# Shaping a nanobody against an MmcQ/YjbR family protein

Our target was an MmcQ/YjbR family DNA-binding protein from Bacteroidota. The site lay mostly on two helical stretches, where hydrophobic side chains mixed with polar and acidic ones.

Here is the target: MITTETFRKLALSFPGTMEAPHFDRAAFKVINKRIFATMHEASSMVNIKLSPADQPVYCSFDDAAVYPVPNKWGQQGWTTFELKKIPEALALDALNTAYNDVFKKK

And here is the starting nanobody, our binder: QVQLQESGGGLVQPGSSLRLSCAASGFTFDKYFMHWVRQAPGKGPEWVSIILPRSGVANYATSVKGRFSISRDNPSKTLYLQMNSLRPEDSAVYYCARHSYTLVSYSRLEQLDYRGQGTQVTVSS

Backbone model:
């Protein structure tokens, strides 16, 4: 189990990362780059942008707690993590992967 | 060439312990999720466990949770499965397997691109 406060600290621990509001969520982005994670604080659910190839890897850990966002966002690699059901090390591993993907050329 | 080689199986009595090893070569071991899968005679493959590349965080099939422990030693490129309180239903060929990053499937077994020859575990009174 991981708290929303702990997730926020982890997301902001990467160099050049900032938090901004995004509708009813917090968004985490690299300055002058794209958002790589969002958090719905009230439900303790987060979305992390993984590659389509990496998404199934994380879902394989526990598909009841980690699963694609519905629709085209999920097809692009956006993945829901239920903070109450995952260990901190999994969240950190996924965030690190998503953060590094921001710097890969498209 | 990717190679995985399992060892440590054997014939043991119920309640015994065994430690399986899997030697890996031909790829950057510390970047891959790794799995154990088993297959009993006349049955389909059954997923057993998964371990993250660096943190060592793991998950298990319900049938082995609390009895089995997956681990890895990245410097030696070796994956382990500690099997405690063995039961006759644990009898199977055990395979270590590498998680593919190029196969887009949500079935754990279909996401595995390489496995070794397997090591036989037989639990019999």
């Amino acid at each position: 189990m991981i708290t929303t406060e702990t997730f926020r600290k982890l997301a902001l621990s990467f160099p050049g990362t900032m938090e901004a509001p995004h509708f009813d969520r917090a968004a985490f982005k690299v300055i002058n780059k794209r958002i790589f994670a969002t958090m719905h604080e009230a439900s303790s659910m987060v979305n992390i942008k993984l590659s389509p190839a990496d998404q199934p890897v994380y879902c394989s850990f526990d598909d009841a707690a980690v699963y694609p966002v519905p629709n085209k966002w999920g097809q692009q690699g956006w993945t829901t993590f239920e903070l109450k059901k995952i260990p901190e090390a999994l969240a950190l591993d996924a965030l690190n992967t998503a953060y590094n993907d921001v710097f890969k050329k498209k | 060439q990717v190679q995985l080689q399992e060892s440590g199986g054997g014939l043991v009595q119920p309640g015994s312990s065994l430690r399986l090893s899997c030697a890996a070569s031909g790829f950057t071991f510390d970047k891959y999720f790794m799995h154990w899968v088993r297959q009993a005679p006349g049955k389909g493959p059954e997923w057993v466990s998964i371990i993250l590349p660096r943190s060592g965080v793991a998950n298990y099939a319900t049938s082995v949770k609390g009895r089995f422990s997956i681990s890895r030693d990245n410097p030696s490129k070796t994956l382990y499965l500690q099997m405690n309180s063995l039961r006759p239903e644990d009898s199977a060929v055990y395979y270590c397997a590498r998680h593919s990053y190029t196969l887009v499937s949500y079935s754990r077994l279909e996401q595995l691109d390489y496995r070794g020859q397997g090591t036989q575990v037989t639990v019999s009174s």

The structures and binding effects you will meet were all computed, never measured. Numbering runs sequentially along each chain, without an antibody scheme, and every swap was in the binder.

## Step 1: I50L

We began in CDR2, where Ile50 rested against target Ser60 and Phe61. With leucine, the binder was predicted to bind less avidly than the start. No reliable pose emerged, but isoleucine's branching may have mattered.

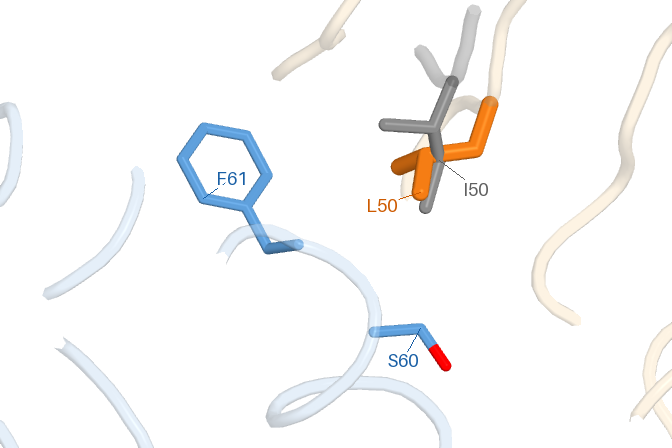
I50L beside target Ser60 and Phe61, with the old side chain gray, the new orange and target residues blue. In every panel, a dashed line is a polar contact in that particular model; only those that persist from model to model count as bonds in the text.

## Step 2: S105T

Ser105, in CDR3, only grazed target Pro56. Threonine made a roughly equivalent binder in the model, so the start stayed. It too just grazed Pro56, probably leaving its extra methyl little to do.

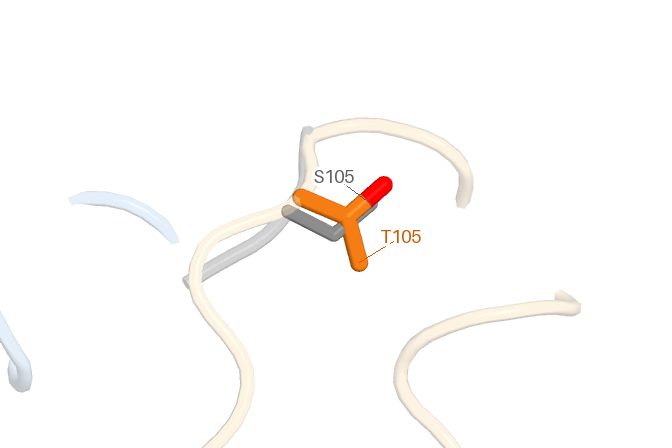
S105T, with no target residue near enough to draw.

## Step 3: I50N + N59F + Y106T

Ile50 and CDR2's Asn59 both touched target Phe61, with Asn59 hydrogen-bonding to its backbone. CDR3's Tyr106 bonded to target Gln55 and lay against Pro56, Cys59 and Pro68. With these swaps, the modelled complex appeared less stable than the start. Its pose was uncertain, and we could blame no single swap.

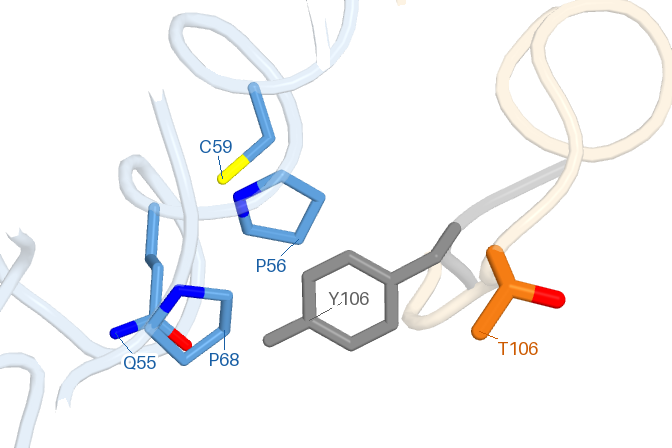
Y106T laid onto the earlier pose, with target Gln55, Pro56, Cys59 and Pro68.

## Step 4: Y101N + Q111D

In CDR3, Tyr101 leaned on target Val57, while Gln111 touched target Pro56 and hydrogen-bonded to Ser60. Against the start, the computed outcome was negative for binding. Without a trustworthy pose, we could only suspect that the shorter side chains lost reach.

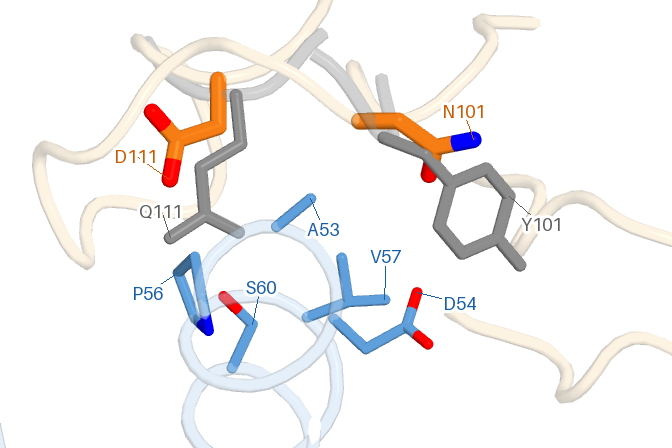
Y101N + Q111D near target Asp54, Pro56, Val57 and Ser60.

## Step 5: Y101R

Now Tyr101 alone changed, trading its ring on target Val57 for arginine. Predicted binding strength grew greatly, making this the best design so far. Arg101 formed a salt bridge with target Asp54 and a hydrogen bond to Tyr58. Its length and positive charge likely suited that acid as neither tyrosine nor asparagine could.

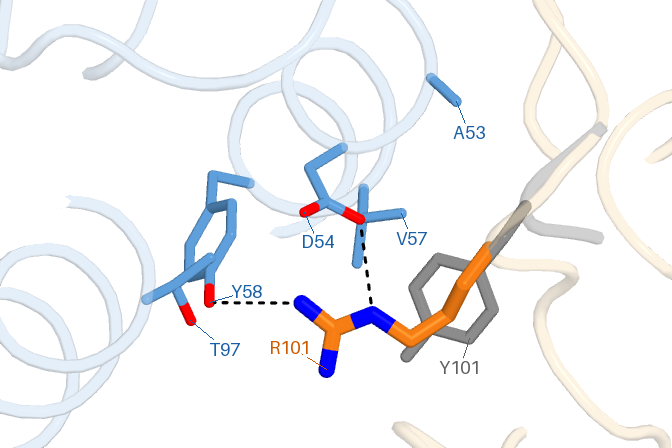
Y101R near target Asp54, Val57 and Tyr58.

## Step 6: S55W + H99S

CDR2's Ser55 scarcely reached target Ala89, and CDR3's His99 sat against target Val57. The variant was predicted to associate more readily than the best design so far, and both swaps were kept. Trp55 covered target Ala89, Leu92 and Asp93, while Ser99 retained histidine's contact. The broad ring plausibly buried more helix surface, though neither swap was tested alone.

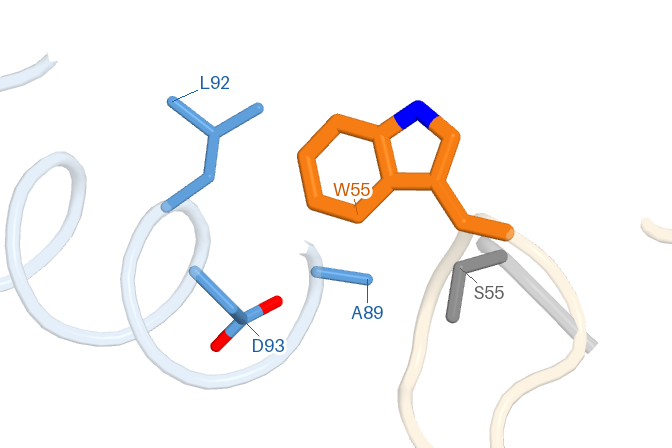
S55W beside target Ala89, Leu92 and Asp93.

## Step 7: V57L + Y106G

The binder's own Val57, in CDR2, nestled against target Phe61, Pro87 and Ala89, while Tyr106 held the patch around target Gln55. This variant was expected to bind far less avidly than the best design so far. Leu57 added target Leu90, but Gly106 made no lasting contact. Losing the ring may have outweighed any gain.

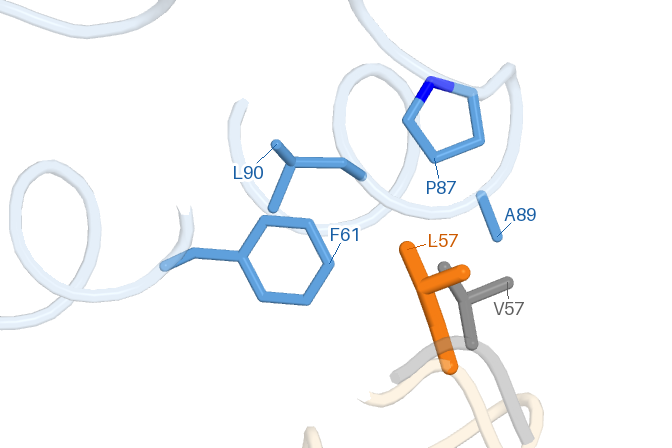
V57L among target Phe61, Pro87, Ala89 and Leu90.

## Step 8: F33A + R54K + S99Q

CDR1's Phe33 pressed on target Val57 and Tyr58, CDR2's Arg54 brushed target Asp93, and Ser99 touched target Val57. Together the swaps made a better predicted binder, which became the best design so far.

Lys54 hydrogen-bonded to target Asn96 and Thr97, and Gln99 to target Ser60 and the Pro56 backbone. Ala33 hardly reached the target. The new bonds perhaps repaid the lost ring, but we could not divide the credit.

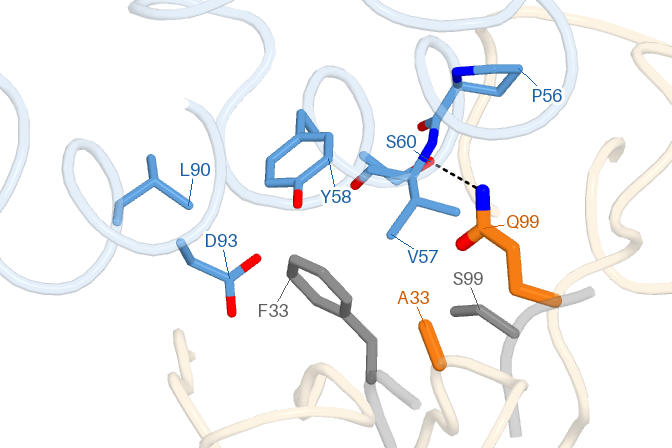
S99Q + F33A near target Pro56, Val57, Tyr58 and Ser60.

## Step 9: V57L + Y106G + R108P

Binder Val57 touched target Phe61, Ala89 and Leu90, Tyr106 bonded to target Gln55, and CDR3's Arg108 bonded to the target backbone at Ser60 and Phe61. With the swaps, the modelled complex appeared far less stable than the best design so far. Leu57 kept valine's partners, but Gly106 and Pro108 merely skimmed target Asp63, suggesting that CDR3 had lost two anchors.

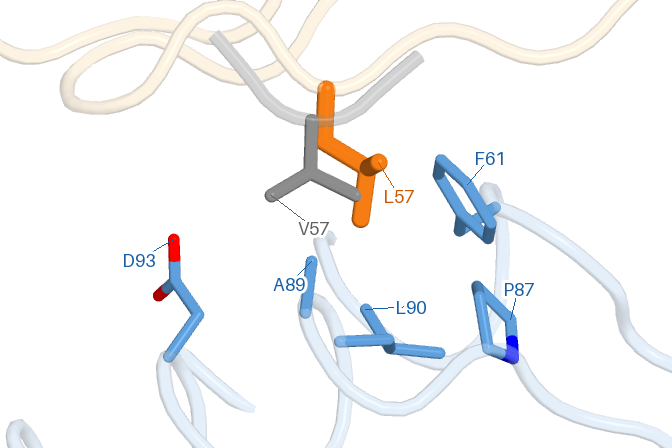
V57L with target Phe61, Ala89 and Leu90.

## Step 10: L52F + A58L

In CDR2, Leu52 lay against target Tyr58 and Phe61, and Ala58 grazed that same Phe61. Against the best design so far, the computed outcome was strongly negative. Phe52 added target Val57 and Leu90, yet Ile50 lost target Phe61 and Lys54 lost its hydrogen bonds. Extra bulk may have unseated the neighbours.

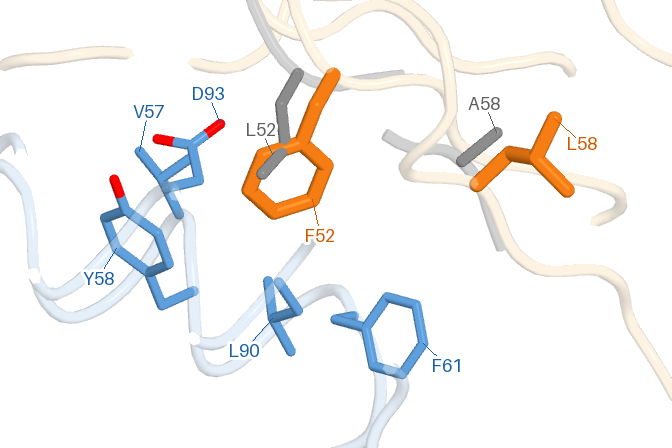
L52F + A58L near target Val57, Tyr58, Phe61 and Leu90.

## Step 11: Q99L

Gln99 touched target Val57 and bonded to Ser60 and the Pro56 backbone. With leucine, predicted binding strength held about level, so glutamine stayed. Leu99 settled against target Val57 and Ser60, and that packing apparently made up for the missing bonds.

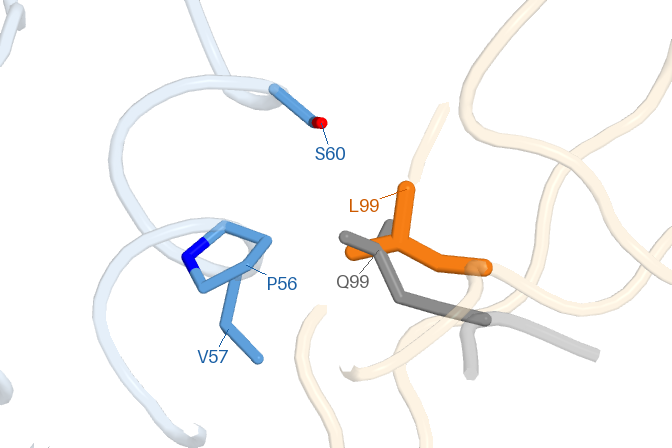
Q99L beside target Pro56, Val57 and Ser60.

## Step 12: K54N + V57K + R108L

Lys54 bonded to target Asn96 and Thr97, binder Val57 faced the patch around target Phe61, and Arg108 held the nearby target backbone. The variant was predicted to associate far less readily than the best design so far. No dependable pose emerged; lost bonds and a charge among hydrophobic groups were both plausible causes.

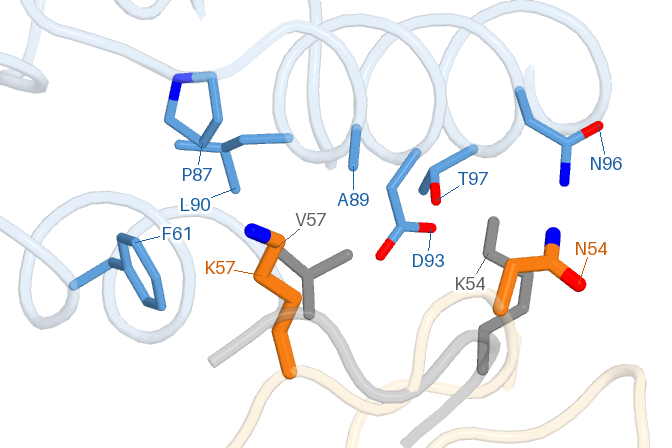
V57K + K54N near target Phe61, Leu90, Asn96 and Thr97.

## Step 13: L52Y + Y106F + R108K

Leu52 met target Tyr58 and Phe61, Tyr106 bonded to target Gln55, and Arg108 to the target backbone. This binder was expected to bind far less avidly than the best design so far. Its pose was unresolved, so crowding by Tyr52 and weakened hydrogen bonding remained guesses.

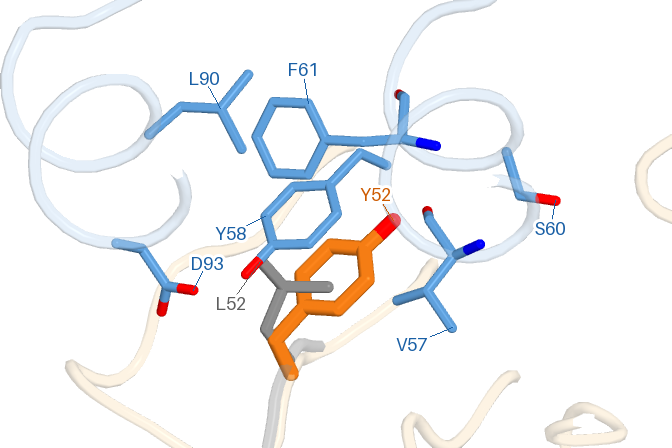
L52Y laid onto the earlier pose, with target Val57, Tyr58, Phe61 and Leu90.

## Step 14: N59W + L103V + Y106H

Asn59 held target Phe61, CDR3's Leu103 rested on target Pro56, and Tyr106 spanned target Gln55, Cys59 and Pro68. The swaps made a poorer predicted binder than the best design so far. Trp59 bonded to the backbone of target Ser60, but Val103 and His106 made only glancing contact. The pose shifted, bringing Arg101 near target Lys104, where like charges may have repelled.

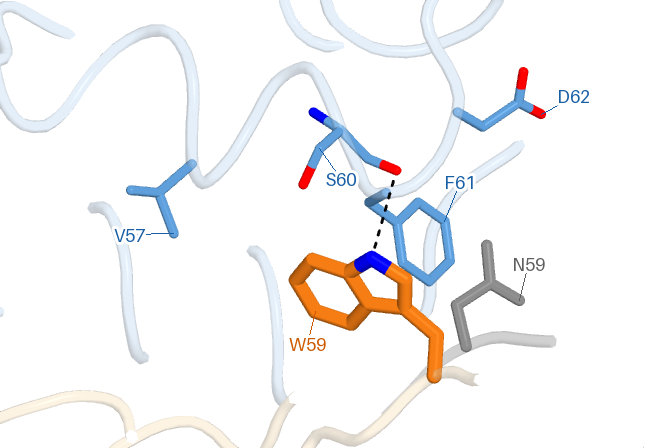
N59W near target Val57, Ser60, Phe61 and Asp62.

## Step 15: Y106S

Here Tyr106, which touched target Gln55, Cys59 and Pro68, changed by itself. Carrying serine, the modelled complex appeared less stable than the best design so far. Ser106 found no steady partner, and binder Gln99, Leu103 and Gln111 lost contacts with target Pro56. Tyrosine probably braced the surrounding loop too.

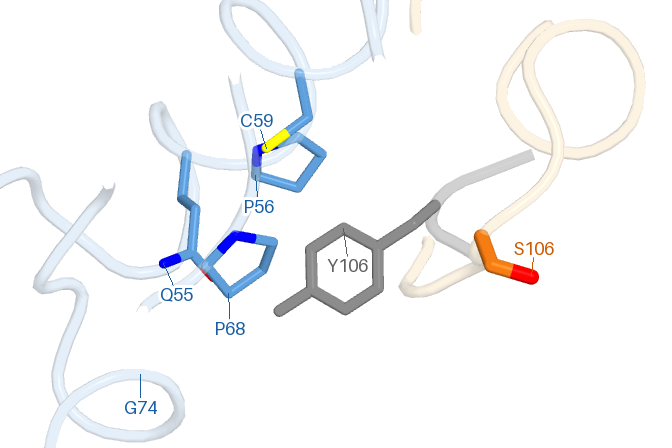
Y106S with target Gln55, Pro56, Cys59 and Pro68.

## Step 16: A58R + L103I

Ala58 brushed target Phe61, and Leu103 sat on target Pro56. Against the best design so far, the computed effect was negative. Arg58 still only brushed Phe61, while Ile103 left Pro56. In a shifted pose, Arg101 gained a salt bridge to target Asp101 but neared target Lys104, and Lys54 lost its bonds. That rearrangement seemingly cost more than it returned.

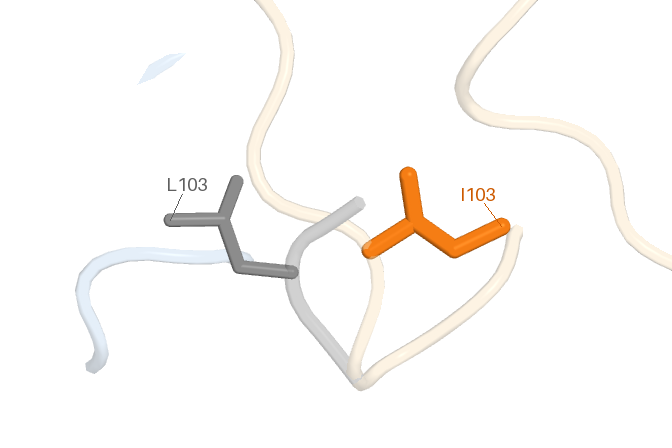
L103I, with the old binder laid onto the new pose and no target residue near enough to draw.

## Step 17: V57K

Binder Val57, tucked against target Phe61, Ala89 and Leu90, became lysine. Predicted binding strength shrank sharply from the best design so far. There was no convincing pose to inspect, but this hydrophobic patch likely could not accommodate a charge.

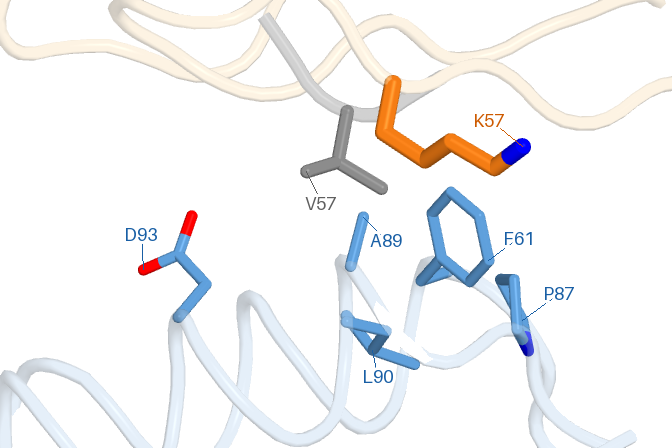
V57K among target Phe61, Pro87, Ala89 and Leu90.

## Step 18: W55S + Q111G

Trp55 lay across target Leu92, Asp93 and Asn96, and Gln111 touched target Pro56. The variant was predicted to associate less readily than the best design so far. Ser55 hydrogen-bonded to target Asp93, but Gly111 had no stable contact and Lys54's bonds vanished. The new bond apparently could not cover those losses.

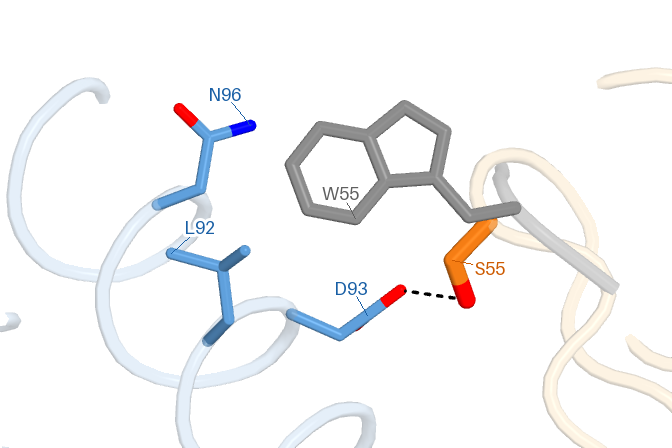
W55S beside target Leu92, Asp93 and Asn96.

## What this target wants

The best design overall came from step 8. It differed from the start by F33A + R54K + S55W + H99Q + Y101R and was predicted to bind far better, through a confidently modelled interface.

Here is its sequence: QVQLQESGGGLVQPGSSLRLSCAASGFTFDKYAMHWVRQAPGKGPEWVSIILPKWGVANYATSVKGRFSISRDNPSKTLYLQMNSLRPEDSAVYYCARQSRTLVSYSRLEQLDYRGQGTQVTVSS

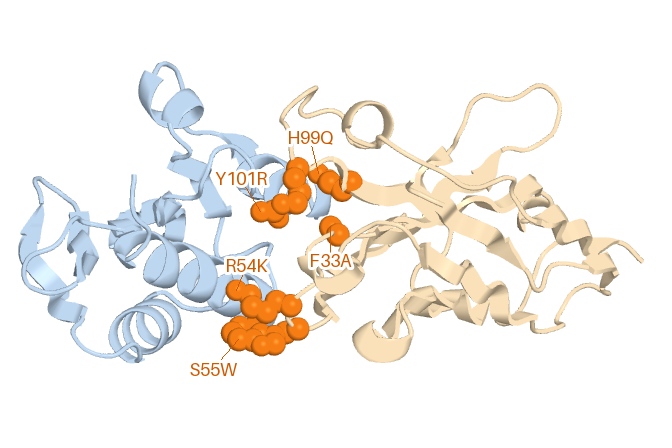
The whole final complex, with the target pale blue, the binder pale orange and side chains differing from the start as orange spheres.

So what did the predictions favor? In CDR2, they favored aliphatic Ile50, Leu52 and Val57 around target Phe61, with Asn59 bonding to its backbone. Along the other helix, they favored a broad ring at binder position 55 and a long hydrogen-bond donor at 54, though neither was tested alone.

In CDR3, the clearest gain came from Arg101 facing target Asp54. The predictions also favored keeping Tyr106 on its patch, Arg108 on the target backbone, and Leu103 and Gln111 against target Pro56. Position 99 accepted glutamine or leucine.

They argued against lysine at binder position 57, a small residue at 106 and even leucine at 50. On the weaker evidence of combined swaps, they also disfavored aromatic bulk at 52, where extra contacts came with losses next door.